The target was a bacterial protein, nucleotidyltransferase substrate binding protein like protein, with this sequence: MSRHDDTNTLRQMLDHVEEAVALSKGHKREDIETDRVFFLATLKLVEIVGEAATRISEPMQAAHPEIPWREIIGTRNHLIHGYDAVDYSILWDIVTGTSCRWPSSSRLSCQNNLDAP

The starting design was a 92-residue minibinder: PPETPEERRAREAADRALEDLVDAALDDPPANRDVLRALNEYSKSEDDSPEALRDLRRAGRELREAPPEFRRALRDYRRAKARLRRVRRRRQ

Co-folded model of the target and the binder:
Amino acid sequence: MSRHDDTNTLRQMLDHVEEAVALSKGHKREDIETDRVFFLATLKLVEIVGEAATRISEPMQAAHPEIPWREIIGTRNHLIHGYDAVDYSILWDIVTGTSCRWPSSSRLSCQNNLDAP
Amino acid sequence: PPETPEERRAREAADRALEDLVDAALDDPPANRDVLRALNEYSKSEDDSPEALRDLRRAGRELREAPPEFRRALRDYRRAKARLRRVRRRRQ
């Protein structure tokens, strides 16, 4: 895959990460079980991010070690391989960064942006 | 009481239609929060709330790039939602 394609894919991936984090603000843990639209949107955004991560080349992944590539791709595979009941706690932890699985580099970037002069 | 097979089919159809509508709403990520918020309020309504539907249609028009696909998905969801409501009323 060309470097240009990697750059576009990475940008799109990070945009969807930011959307998932932004969507989770103003929600609480119980909402992912009771708010059907919140659950579906969160699940779809996580799937989109994980799929994009699988398409990004090894050199591009190595250039961004702050992104937890293994956790991102592993989460997408978990959700796709027929998990009959999606684990609501795992999905919530992913988008809020509580487990530091996702998106730990974006969380640090968001924190630095909020704190940066 | 346990969900009947007819109720299960109607609920699953409404779930699939809602998934399609959420997918259509996410085609333009930077503008999605208003649409998702309005859709959430509409999905909670058992009736076809005029206020919630108006808000959802206004937010959908602001997406611009996906209004035909969004409008079709909304129509399908409204139909599935109404069918589920009718099936549930028959059980009461």

The site lay mainly on the target's helices. From binder helix 1, Leu18, Glu19, Val22 and Leu26 covered a strip formed by target Arg36, Val37, Leu40, Ala41, Lys44 and Leu45, while binder Asp15 and Asp23 made salt bridges with target Arg36 and Lys44, respectively. From binder helix 2, Pro29 met target His16, Arg33 met target Glu19 and Ala22, Leu36 met target Ala41, and Asn40 met target Val37.

Every structure and binding outcome described here came from computation, not experiment. Each design was built from, and compared with, the best one so far, called the parent sequence.

The first design carried Leu26→Lys in binder helix 1 and was a far poorer predicted binder. Leucine had rested against target Lys44 and Leu45, whereas the variant could not be placed reliably on the target. A positive charge probably fitted badly beside another lysine and a nonpolar leucine. The starting design remained the parent sequence.

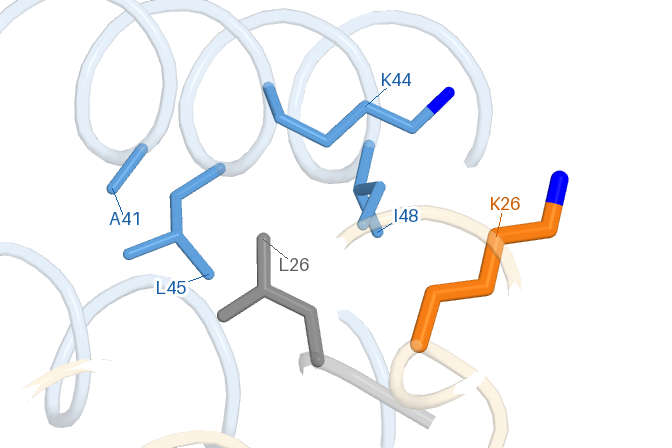
Binder Leu26→Lys near target Ala41, Lys44, Leu45 and Ile48, with the old side chain gray, the new one orange and target residues blue. Throughout, dashed lines are the polar contacts of just the one model drawn; the text counts only contacts that most of the models share.

Pairing Asp15→Ala in helix 1 with Leu39→Ile in helix 2 was expected to reduce affinity. Alanine gave up the salt bridge to target Arg36 and found no lasting replacement. Isoleucine sat more firmly on target Val37 than leucine had, and binder Leu26 reached target Ala41. The lost charge pair may have outweighed this extra packing, though neither swap was tested alone. Both were dropped.

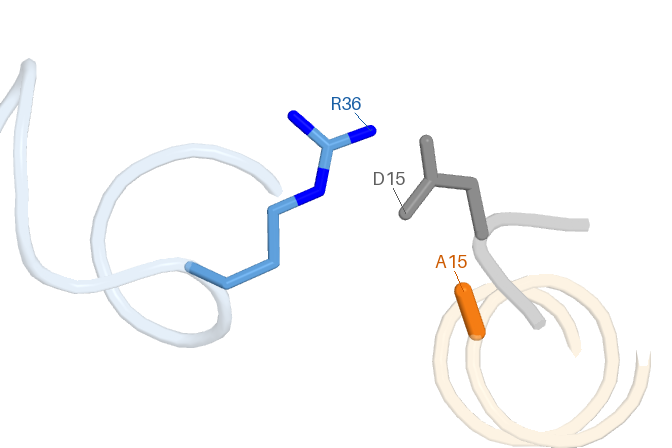
Binder Asp15→Ala beside target Arg36.

With Asn40→Ser in helix 2, the modelled interface improved. Serine kept asparagine's contact with target Val37 and added a hydrogen bond to Asp35, in a target loop. Its short side chain apparently put a hydroxyl at a suitable distance from that carboxylate. Although binder Asp23 lost its salt bridge to target Lys44, this design became the parent sequence.

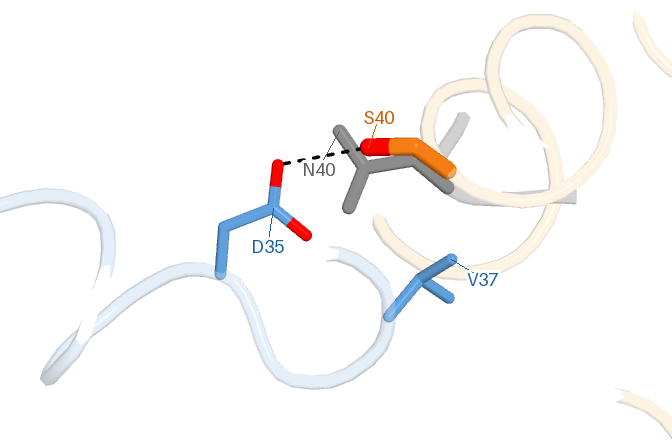
Binder Asn40→Ser with target Asp35 and Val37.

The helix 2 swaps Ser40→Leu and Lys44→Glu were together predicted to be deleterious. Leucine lay against target Val37 and Phe38 but could not hydrogen-bond to target Asp35. Binder Lys44 had formed a salt bridge with that same aspartate, and glutamate put a like charge beside it instead. Binder Arg33 and Leu36 also lost packing, though Asp23 regained its salt bridge. Depriving target Asp35 of both partners was a likely cost, and neither swap was kept.

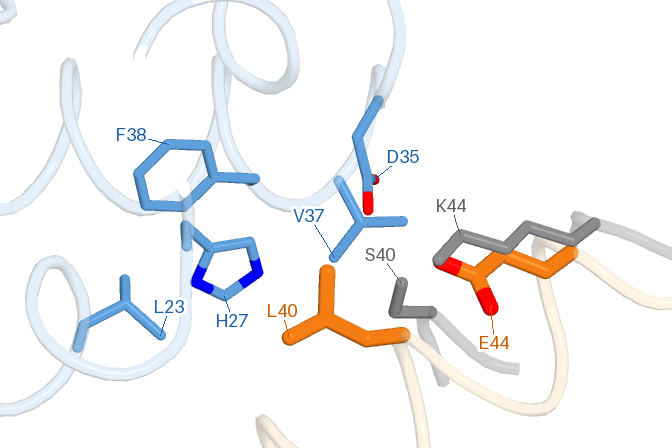
Binder Ser40→Leu and Lys44→Glu among target Leu23, His27, Asp35, Val37 and Phe38.

Arg33→Tyr, also in helix 2, was predicted to be neutral. Arginine had touched target Glu19 and Ala22, making both a salt bridge and a backbone hydrogen bond with the glutamate. Tyrosine retained only the alanine contact, which suggested that those polar links added little net benefit. The parent sequence kept Arg33.

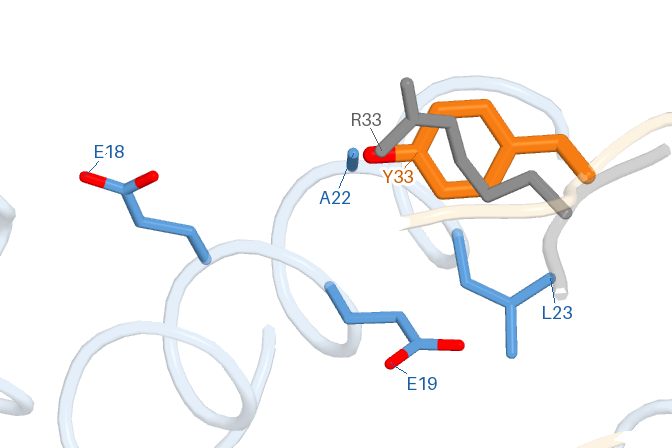
Binder Arg33→Tyr near target Glu18, Glu19, Ala22 and Leu23.

A design combining Leu36→Phe and Leu39→Arg in helix 2 was expected to lose a great deal of affinity. Binder Leu36 had nestled against target Leu23 and Ala41, and binder Leu39 against target Val37. After the swaps, no dependable binding arrangement emerged. Crowding by the aromatic ring or a charge on a nonpolar surface could have been responsible, and both leucines stayed.

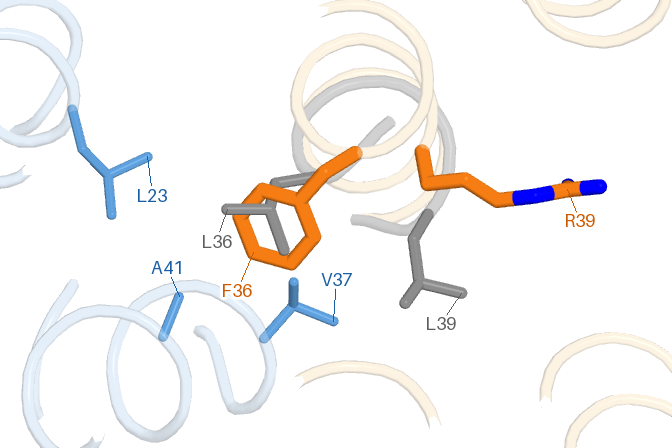
Binder Leu36→Phe and Leu39→Arg with target Leu23, Val37 and Ala41.

On its own, Leu39→Asn gave a poorer predicted binder. Asparagine still reached target Val37, but a polar amide was presumably a less suitable partner for valine's methyl groups. Elsewhere, binder Glu19 lost contact with target Leu40, while binder Asp23 recovered its salt bridge to target Lys44. Keeping a contact did not guarantee keeping its value, and the swap was set aside.

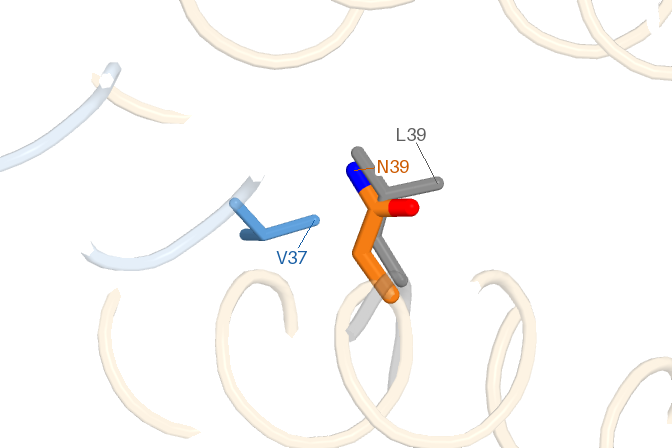
Binder Leu39→Asn beside target Val37.

When Val22→Met in helix 1 accompanied Ser40→Lys in helix 2, the modelled interface deteriorated. Methionine kept valine's contacts with target Leu40 and Ala41 and added Val37. Lysine exchanged serine's contacts for a hydrogen bond to target His27 and a salt bridge to target Asp35. However, binder Lys44 lost its own bridge to that aspartate, so the new lysine may merely have displaced an existing partner. Binder Leu18 and Arg33 lost some packing too, and the parent sequence stood.

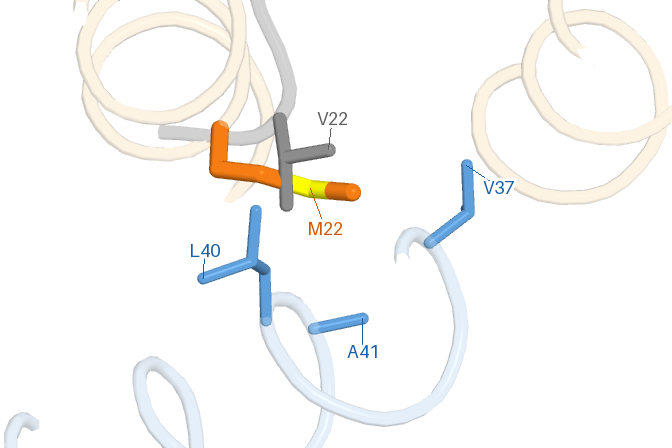
Binder Val22→Met with target Val37, Leu40 and Ala41.

Leu18→Val in helix 1, together with Ser40→Thr, was expected to hurt. The shorter valine touched target Val37 and Leu40 but no longer Arg36. Threonine only grazed target Asp35 and Val37, without serine's hydrogen bond, perhaps because its extra methyl group turned the hydroxyl away. Among other shifts, binder Val22 moved from target Leu40 to Lys44, and binder Arg11 approached the like-charged target Arg36. Neither swap was carried forward.

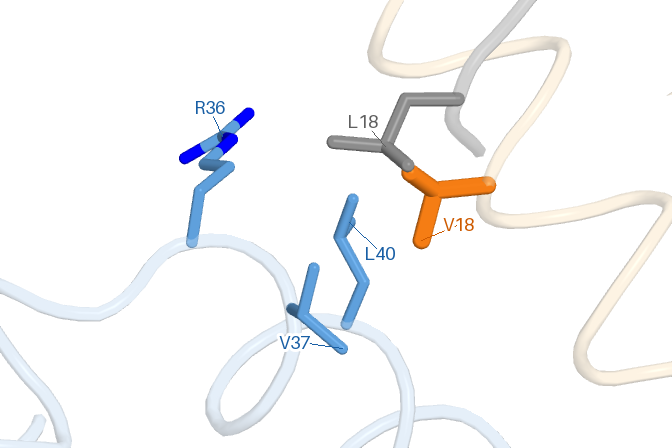
Binder Leu18→Val near target Arg36, Val37 and Leu40.

The next design joined Asn32→Ala in helix 2 to Ala66→Gly in a binder loop, and it was a better predicted binder. Position 32 only brushed target Glu19 before and after, and position 66 had no persistent target contact in either form. Binder Leu36 gained packing against target Val37, while binder Arg33 lost its backbone hydrogen bond to target Glu19 and its contact with target Ala22. These contacts did not clearly explain the gain. Both swaps entered the parent sequence.

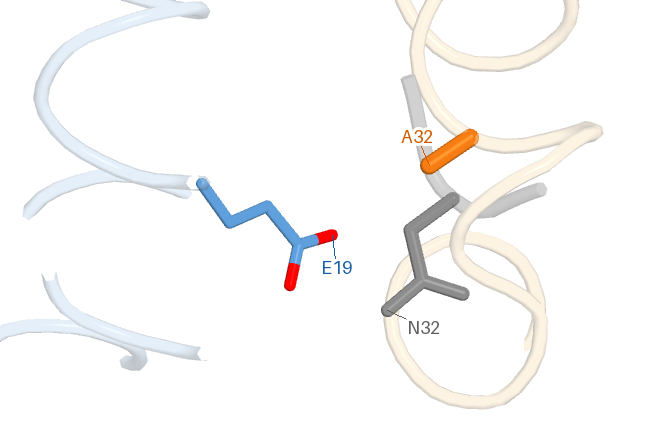
Binder Asn32→Ala beside target Glu19.

Leu18→Asn was predicted to be strongly deleterious. Leucine had spanned target Arg36, Val37 and Leu40, and with asparagine there was no trustworthy model of the complex. This single swap pointed to position 18 as a hydrophobic anchor that a polar amide could not replace. Leucine was retained.

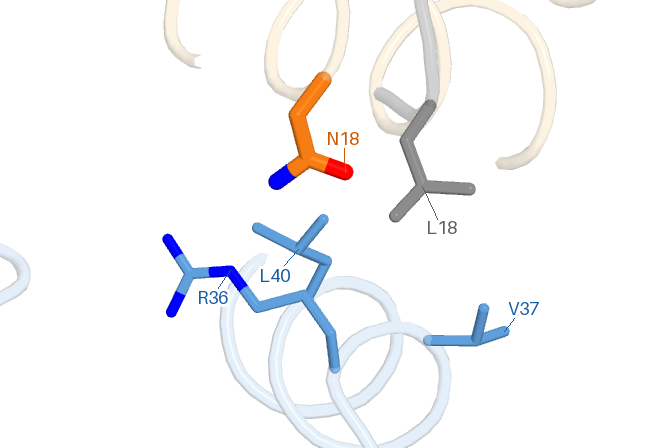
Binder Leu18→Asn, laid onto the parent sequence's pose, with target Arg36, Val37 and Leu40.

Two neighboring swaps in helix 1, Leu18→Thr and Glu19→Met, left predicted binding about the same. Threonine held on to target Val37 and Leu40 but lost Arg36. Methionine kept glutamate's contact with target Leu40 and replaced a hydrogen bond to target Tyr83 with packing against it. Binder Arg11 gained a salt bridge to target Asp84 while nearing target Arg36, and binder Val22, Leu26 and Leu36 lost some packing. Gains and losses may have cancelled, and the parent sequence was unchanged.

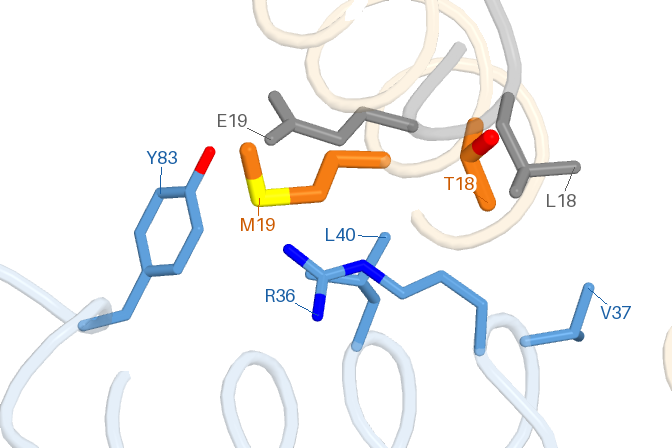
Binder Leu18→Thr and Glu19→Met among target Arg36, Val37, Leu40 and Tyr83.

Asp15→Asn with Leu18→Tyr produced a much poorer predicted binder. Aspartate had paired with target Arg36, next to leucine's patch on target Arg36, Val37 and Leu40. The variant's position on the target was too uncertain to assign new contacts. Removing the charge and introducing a bulky ring were both plausible causes, and the design was discarded.

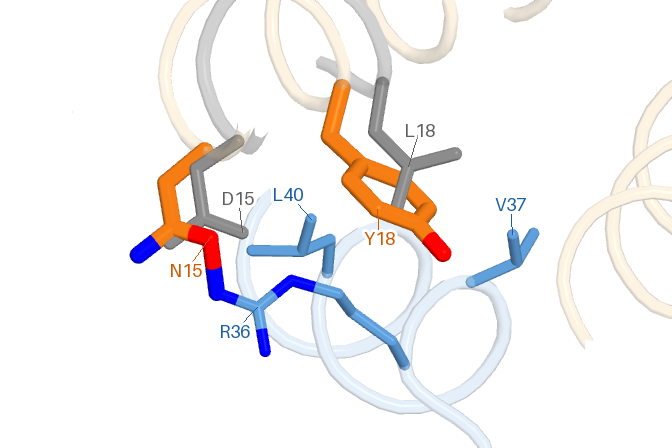
Binder Leu18→Tyr and Asp15→Asn near target Arg36, Val37 and Leu40.

Combining Leu18→Lys with Ser40→Asn was expected to reduce affinity sharply. No convincing complex was obtained. Lysine brought a charge to where leucine had covered target Val37 and Leu40, close to the positive target Arg36. Asparagine reversed the earlier swap that had supplied a hydrogen bond to target Asp35. Each probably contributed, and neither was adopted.

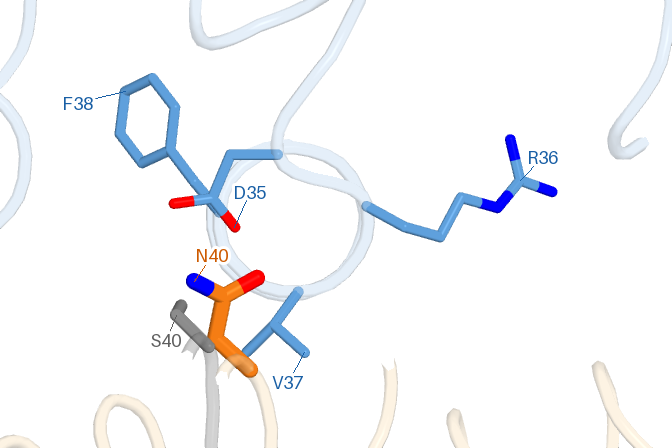
Binder Ser40→Asn with target Asp35, Arg36, Val37 and Phe38.

Glu19→Met and Asp23→Val, a turn apart in helix 1, were together expected to enhance affinity. Glutamate had touched target Leu40 and hydrogen-bonded to target Tyr83, whereas methionine lay against both and also reached target Lys44. Valine settled against that lysine, which aspartate had only skimmed in the parent sequence. Lysine has a long hydrocarbon stem beneath its charge, which may explain why nonpolar partners suited it. Binder Leu26 lost contact with target Ala41 and binder Arg11 neared target Arg36, yet the pair became part of the parent sequence.

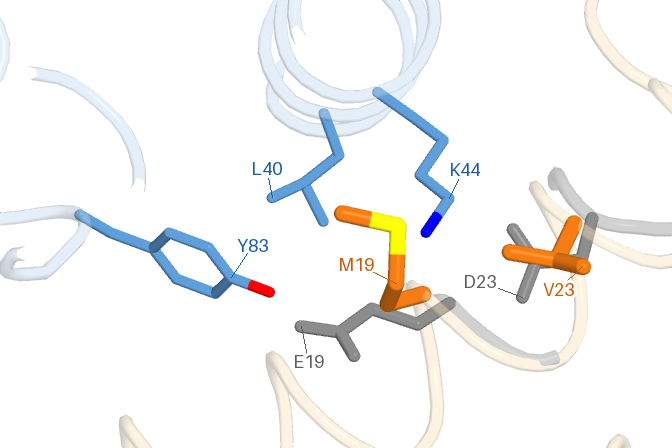
Binder Glu19→Met and Asp23→Val with target Leu40, Lys44 and Tyr83.

On this background, Leu18→Thr plus the loop swap Glu65→Asn was predicted to be deleterious. Position 65 had no stable contact with the target in either form. Threonine again fell short of target Arg36, while binder Val22 lost target Leu40 and binder Leu36 lost target Val37. New packing between binder Asp15 and target Leu40 apparently did not compensate, and both swaps were left behind.

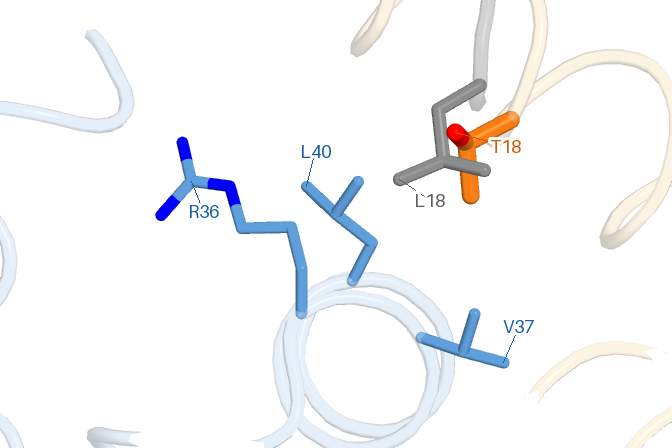
Binder Leu18→Thr beside target Arg36, Val37 and Leu40.

With Leu18→Thr alone, the modelled interface deteriorated. Of leucine's target partners, threonine kept only Leu40. Binder Val22 and Leu36 lost the same contacts as in the preceding design, and binder Lys44 no longer leaned on target Asp35. Threonine was thus unfavorable without any loop swap, suggesting that Met19 had masked its cost when the two were introduced together. Leu18 remained.

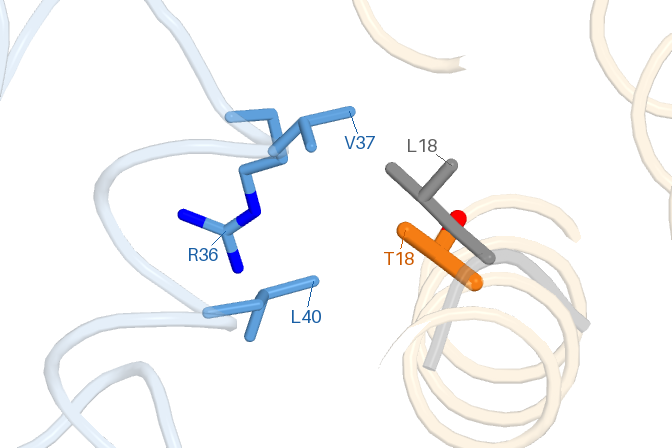
The single binder swap Leu18→Thr with target Arg36, Val37 and Leu40.

Val22→Thr in helix 1 and Leu39→Val in helix 2 were jointly expected to hurt greatly. Threonine still touched target Leu40 and Ala41, and valine still touched target Val37. Binder Asp15 lost contact with target Tyr83 and binder Met19 with target Lys44, although binder Arg11 moved away from target Arg36. These shifts did not readily account for so large a drop. A hydroxyl on a nonpolar surface and a shorter reach at position 39 may both have mattered. The design was not kept.

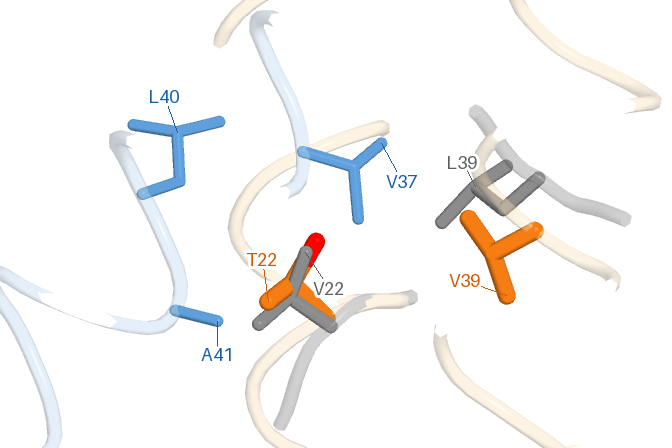
Binder Val22→Thr and Leu39→Val near target Val37, Leu40 and Ala41.

The best design overall carried Glu19→Met, Asp23→Val, Asn32→Ala, Asn40→Ser and Ala66→Gly. It was a far better predicted binder than the starting design, with a confidently modelled interface.

Its sequence was: PPETPEERRAREAADRALMDLVVAALDDPPAARDVLRALSEYSKSEDDSPEALRDLRRAGRELREGPPEFRRALRDYRRAKARLRRVRRRRQ

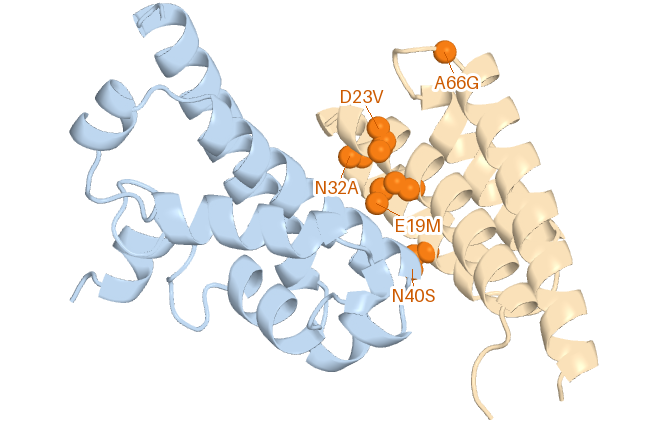
The whole final complex, with the target pale blue, the binder pale orange and side chains that differ from the start as orange spheres.

Against this target, the predictions favored a binder with an aliphatic face covering target Val37, Leu40, Ala41, Lys44 and Leu45. Binder Leu18, Val22 and Leu26 supplied it from helix 1, and Leu36 and Leu39 from helix 2. Single swaps supported leucine at positions 18, 26 and 39, while the evidence for Val22 and Leu36 came only from paired swaps. Binder Met19 and Val23, favored as a pair, extended this face over target Lys44 and Tyr83. Binder Ala32 and Gly66 were also favored jointly, without a clear structural reason, and position 33 tolerated either arginine or tyrosine.

At the polar edge, the predictions favored serine at binder position 40 and lysine at 44, both engaging target Asp35, and aspartate at binder position 15 facing target Arg36. Of these, only serine was isolated by a single swap. They disfavored polar or charged replacements within the aliphatic face, and designs that put aromatic rings at binder positions 18 or 36, shortened Leu18, replaced Ser40 with a larger side chain, or set a negative charge beside target Asp35.